Biochemist: The target is an HPr family phosphocarrier protein from Clostridium: MIQNYVKINNKTGIHAIPATMITKVAREFEARISMFKSTDYCNACVSTDILSMNLVHGDELLLVAEGYDELQAIEEMKKLIESDFGI

The starting nanobody, numbered sequentially, is: QVQLQESGGGLVQAGDSLRLSCAASGRTSSIIIMGWFRQAPGKEREFVAASIRNEYYADSVKGRFTISRNNAKNTVYLQMNSLKPEDTAVYYCVAAAPLPGNSMRRPSGYDYWGQGTQVTVSS

The predicted pose of the binder on its target:
């Protein structure tokens, strides 16, 4: 199990397009990937869960990955989540 | 599956301290969250504290209770200081491998529950 902090840098937060991009990347890994905002958490593979978190610019999340490729999963997820999602 | 076993409950006086322990056994590698709930007679189960990398507390216990975790022993602790009669409850150890989305503050956020240990604080 590996954990790391990420910050939402996208100015418009995590709306439907970023949420879909997050799920597509998360589903490429064998590791189970969870995202925590304070005490609330979601499955990174489920876009409706992500949207229900109401993630906005400046929010800090704890990423947690557990599985065979957990190091790669955290690295790629951090890179994506901290990006501007090409928007 | 995972089994949780609490210890350290008892009868104490207001202002006293007590330390609860909870050992996890079985398929523990999937556990991400460990924590504590409590239930007073006639009341709903109430969030007390949870630990992942960070520590989270109910407002009613902040500054008095401390959660800590020993991952090598699969054990979580609750140090309870400055106990009040209002802290009287059965304390449950809880654990989760979080799949689907939920909250550490809800009972439904946890897959595994201990049998509970009684804490009684007399005035």
């Amino acid at each position: 199990m590996i954990q790391n902090y990420v910050k939402i840098n996208n100015k418009t937060g995590i709306h439907a397009i970023p949420a879909t991009m997050i799920t597509k990347v998360a589903r490429e890994f064998e590791a189970r990937i969870s995202m925590f905002k304070s005490t609330d958490y979601c499955n990174a593979c489920v876009s409706t869960d992500i949207l229900s978190m109401n993630l906005v610019h400046g929010d800090e999340l704890l990423l947690v990955a557990e599985g065979y490729d957990e190091l790669q999963a955290i690295e790629e997820m951090k890179k994506l989540i901290e990006s501007d999602f090409g928007i | 599956q995972v089994q949780l076993q609490e210890s350290g409950g008892g009868l104490v006086q207001a202002g006293d301290s007590l330390r609860l322990s909870c050992a996890a056994s079985g398929r523990t590698s999937s556990i991400i969250i460990m924590g504590w709930f409590r239930q007073a007679p006639g009341k709903e189960r109430e969030f007390v504290a949870a630990s992942i990398r960070n520590e989270y507390y109910a407002d009613s216990v902040k500054g008095r209770f401390t959660i800590s975790r020993n991952n090598a022993k699969n054990t979580v602790y609750l140090q309870m200081n400055s106990l009040k009669p209002e802290d009287t409850a059965v304390y449950y150890c809880v654990a989760a491998a979080p799949l689907p989305g939920n909250s550490m503050r809800r009972p439904s956020g946890y897959d595994y529950w201990g049998q509970g240990t009684q804490v009684t604080v007399s005035s």

Structural biologist: Every structure and outcome here is computed, with binding judged from a predicted interface rather than measured.

Biochemist: What happens in the first trial, S29->P/S103->T/R105->K?

Structural biologist: It ranks worse. In CDR3, S103 and R105 originally hydrogen-bond to target D40 and T39, while CDR1's S29 only grazes target E66. The variant has no reliable pose, so the cause stays open.

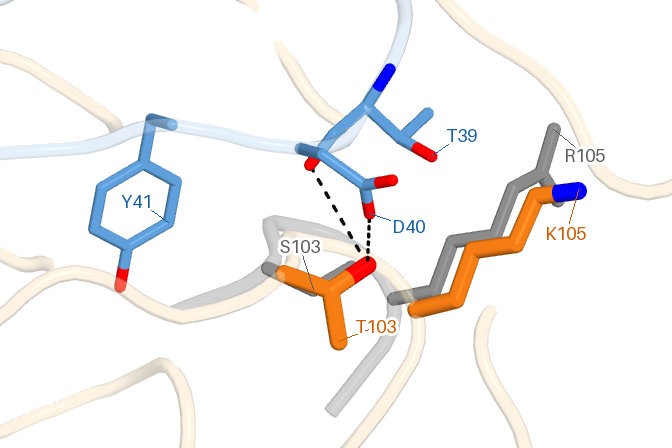
S103->T and R105->K beside target T39, D40 and Y41, with old side chains gray, new ones orange and target residues blue. In every panel, a dashed line is a polar contact in that particular model; the description keeps to bonds found in a majority of the models.

Biochemist: And L99->D/P100->R, in CDR3?

Structural biologist: The modelled interface improves greatly. Both old residues hardly touch the target. Now D99 forms a salt bridge with target R32 and a backbone hydrogen bond to N43, while R100 rests against target V46 and pairs with D49. Complementary charges plausibly outweigh binder I32's lost contact with target M1. This becomes the template for further swaps.

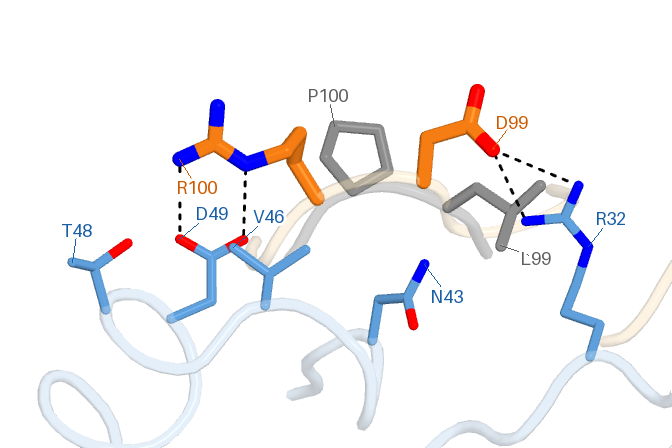
L99->D and P100->R with target R32, N43, V46 and D49.

Biochemist: What about S30->Y/N102->V?

Structural biologist: It is far inferior by the score, with no dependable pose. Binder S30 only brushes target R32, but N102 lies against target Y41, bonded backbone to backbone. A branched valine might disturb that pairing, though neither swap is tested alone.

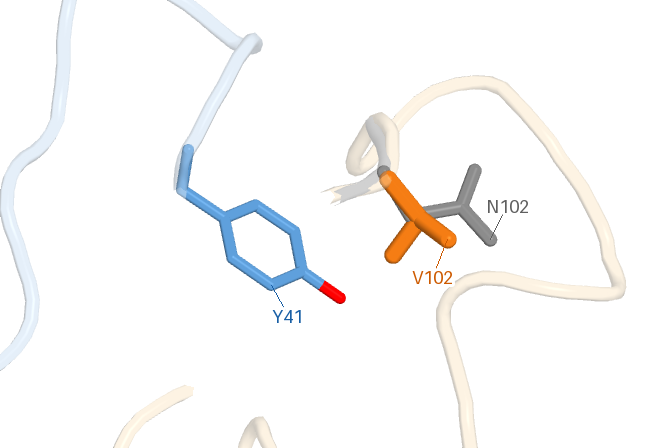
N102->V beside target Y41.

Biochemist: How does N54->W/D99->W/S103->D fare?

Structural biologist: By the model, it is much less likely to bind, and its placement is uncertain. It replaces three polar partners: CDR2's N54 for target Y5, D99 for target R32, and S103 for target D40. An aspartate facing D40 could also be repelled.

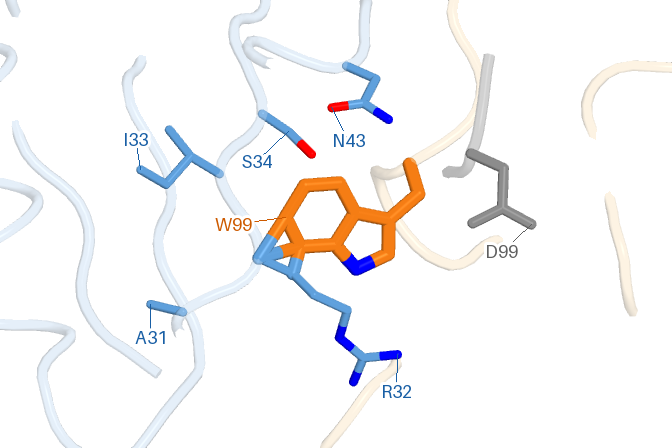
D99->W near target R32, S34 and N43.

Biochemist: Next, Y56->W/D99->S?

Structural biologist: The ranking is essentially unchanged, so the template stays. In CDR2, W56 keeps tyrosine's contact with target T39 but loses S38. S99 gives up the salt bridge yet retains the backbone bond to target N43, and binder N54 gains a hydrogen bond to target Q3. The charge at 99 may be dispensable.

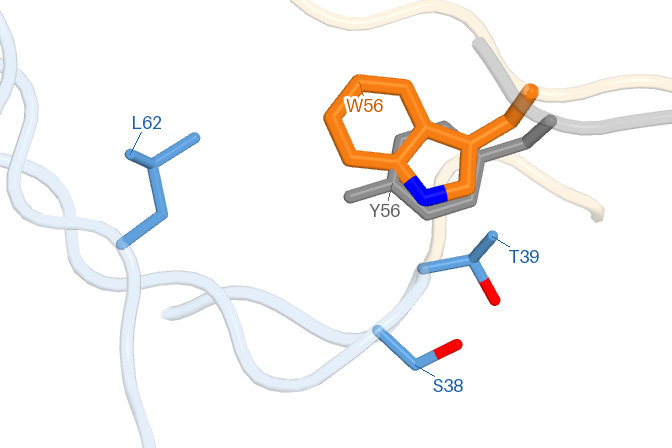
Y56->W with target S38, T39 and L62.

Biochemist: And Y56->A/N102->M/G109->N?

Structural biologist: That is expected to hurt badly. Alanine removes the ring covering target S38 and T39, and the other swaps alter two CDR3 residues whose backbones bond to target Y41. Without a credible pose, I can't divide the blame.

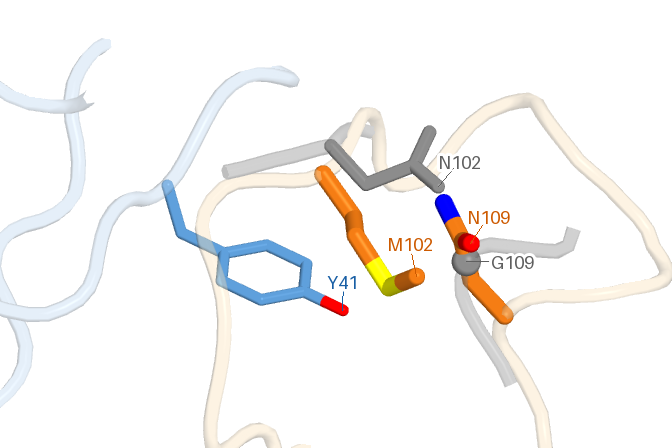
N102->M and G109->N around target Y41.

Biochemist: What does I32->V do on its own?

Structural biologist: It ranks better and becomes the template. This CDR1 residue sits against target F36 and V64 both before and after. A slightly smaller hydrophobic group may fit more comfortably, but the contacts don't explain the gain.

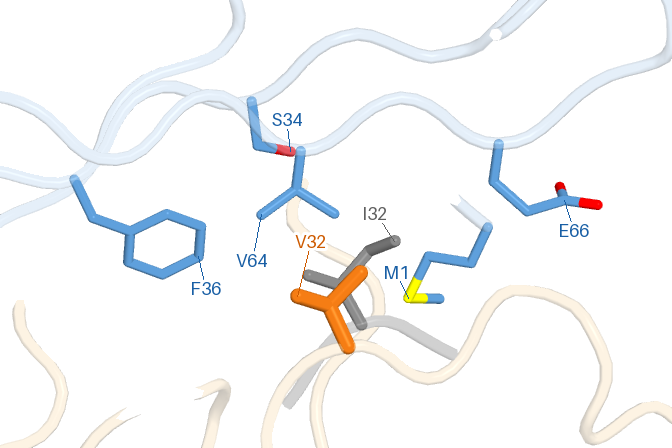
I32->V among target M1, F36, V64 and E66.

Biochemist: Then I52->V/D99->T?

Structural biologist: This is superior by the score, and both swaps carry forward. In CDR2, V52 preserves isoleucine's packing against target F36 and L62. D99 already lacks its salt bridge in the current template, and threonine keeps the backbone bond to target N43. Nothing shows which swap helps.

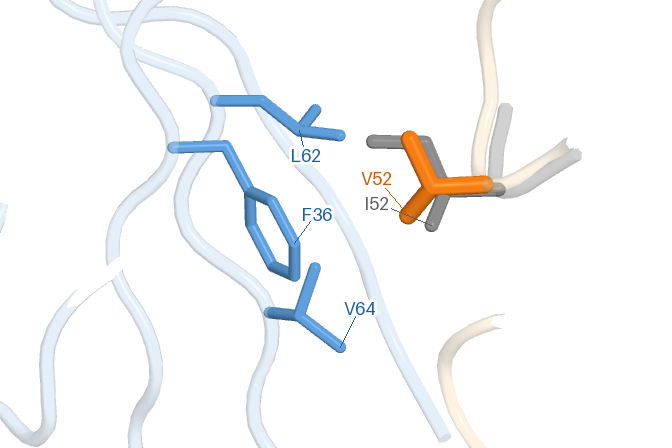
I52->V with target F36, L62 and V64.

Biochemist: What about G109->L alone?

Structural biologist: The modelled interface deteriorates sharply, leaving no trustworthy pose. Glycine's backbone hydrogen-bonds to target Y41. I infer that a side chain here crowds that approach or prevents a loop shape that glycine allows.

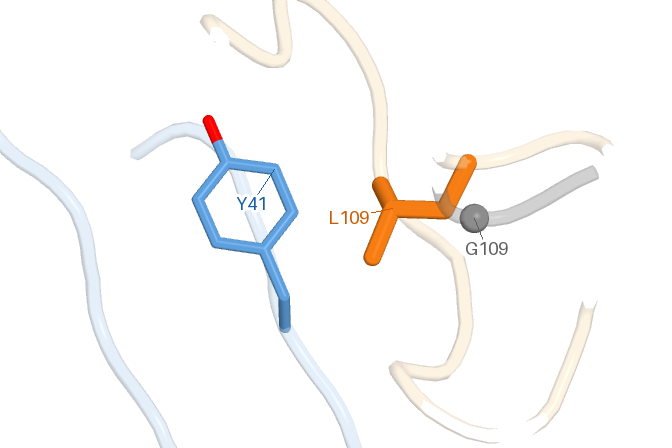
G109->L next to target Y41.

Biochemist: And A97->Q/S103->I/M104->H, all in CDR3?

Structural biologist: It ranks far worse and finds no convincing position. A97 scarcely reaches target R32, but isoleucine lacks the hydroxyl that S103 can offer target D40. M104 lies across target F36, T39 and Y41 and pairs backbones with T39, a largely aromatic spot that may suit polar histidine poorly.

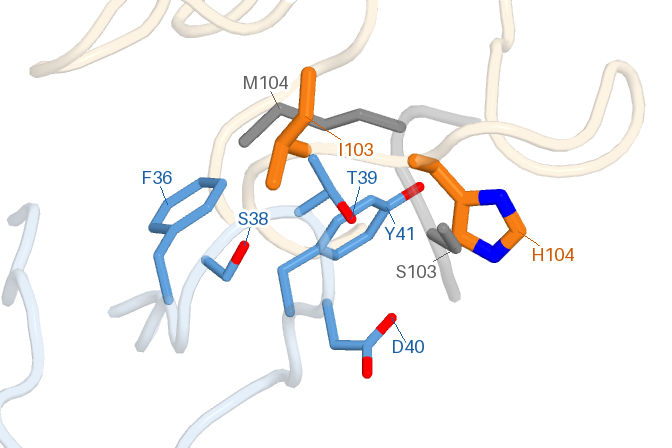
S103->I and M104->H, laid onto the earlier design's pose, with target F36, T39, D40 and Y41.

Biochemist: How about R53->N/R100->M?

Structural biologist: The model makes it less likely to bind. In CDR2, R53 bonds to the backbone of target Q3 and leans on Y5 and L62; asparagine keeps L62 and hydrogen-bonds to Y5 instead. Uncharged M100 loses the salt bridge to target D49 and the packing on V46. Either swap could be responsible.

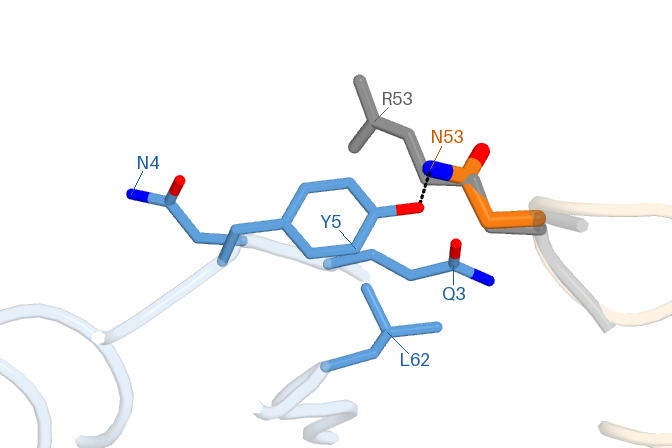
R53->N with target Q3, Y5 and L62.

Biochemist: What comes of T99->N/G109->N?

Structural biologist: It is far inferior by the score. N99 keeps the backbone bond to target N43, but N109 loses its bond to target Y41. Elsewhere, binder R100 lets go of target V46 and D49, and binder G101 of D49, although P98 gains contact with target S34 and F36. CDR3 seems to shift, consistent with 109 needing glycine.

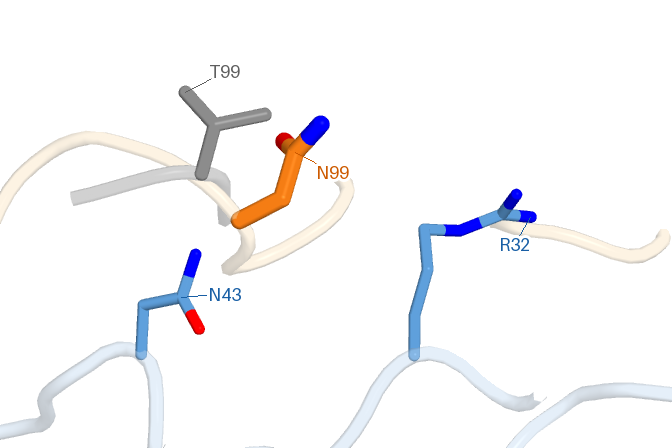
T99->N near target R32 and N43.

Biochemist: And R100->V by itself?

Structural biologist: This swap is expected to hurt. Valine merely skims target Y41, N43 and D49, losing the salt bridge and the V46 contact. With methionine also failing to make them, arginine's reach and charge together appear to matter.

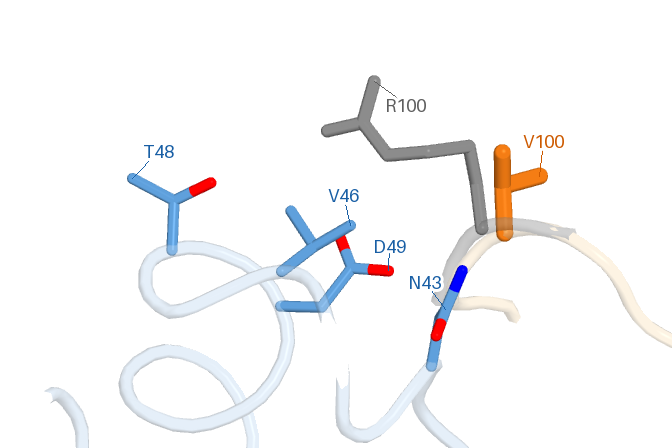
R100->V with target N43, V46 and D49.

Biochemist: What does A97->K do?

Structural biologist: The score hardly moves, and the template keeps alanine. A97 only grazes target R32, and lysine finds no lasting partner, suggesting a peripheral position.

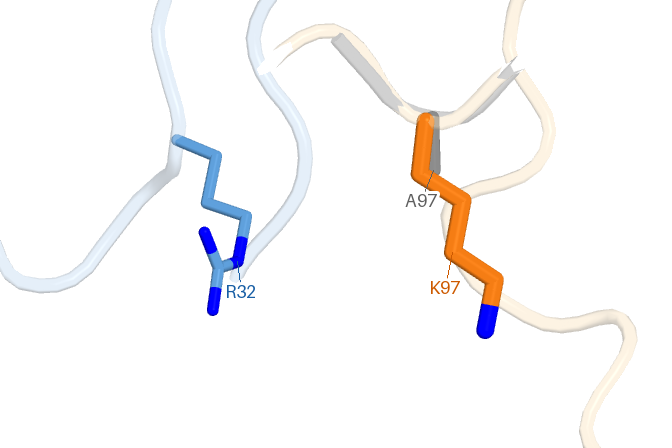
A97->K near target R32.

Biochemist: Now T99->F/M104->L/R105->A?

Structural biologist: It is much less likely to bind, by the model, with no reliable pose. Position 99 gains bulk beside target N43, branched leucine replaces flexible methionine against target F36 and Y41, and alanine removes the long side chain at target T39. Their effects can't be separated.

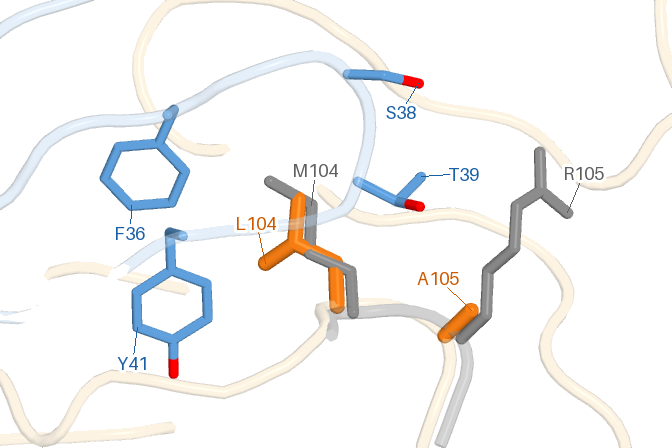
M104->L and R105->A with target F36, T39 and Y41.

Biochemist: And S29->R/S30->W/G101->A?

Structural biologist: The modelled interface improves, and all three are kept. Both CDR1 serines barely reach the target, whereas R29 forms a salt bridge with target E66 and W30 lies against target R32 and E66. In CDR3, A101 retains the backbone bond to target D49 and adds packing on C42 and D49. Binder P98 also picks up target S34. Any of these could contribute.

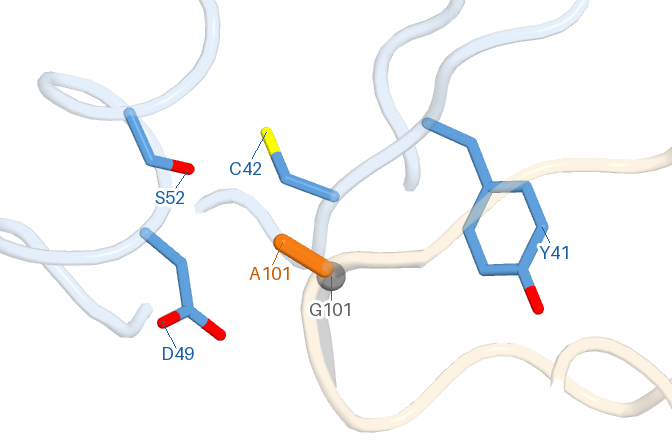
G101->A with target Y41, C42, D49 and S52.

Biochemist: Which design is best overall?

Structural biologist: That last one, which ranks far better than the start and has a confidently predicted interface: QVQLQESGGGLVQAGDSLRLSCAASGRTRWIVIMGWFRQAPGKEREFVAASVRNEYYADSVKGRFTISRNNAKNTVYLQMNSLKPEDTAVYYCVAAAPTRANSMRRPSGYDYWGQGTQVTVSS

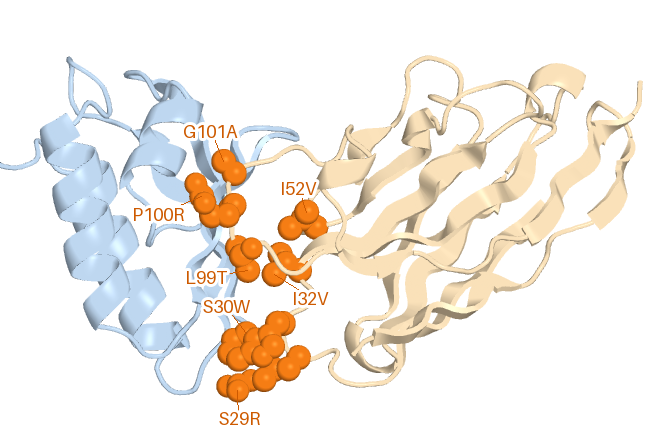
The final complex, with target pale blue, binder pale orange and side chains differing from the start as orange spheres.

Biochemist: So what does this target want from a binder?

Structural biologist: The predictions favor hydrophobic cover for target F36, Y41, L62 and V64, supplied by binder V32, I33, V52, P98 and M104, with valine preferred to isoleucine at 32. Binder N102 and M104 pair backbones with target Y41 and T39, while N54 and S103 offer hydrogen bonds to target Y5 and D40. Binder R53, Y56 and R105 add packing around them.

They also favor arginine at binder 100 for target D49 and, as a group, R29, W30 and A101 to reach target E66, R32 and C42. Position 99 accepts small polar residues such as threonine.

Avoid replacing binder G109 or putting an uncharged residue at 100. Be wary of aromatics at 99 and of altering 102 through 105: every such variant ranks worse, although always with other swaps present.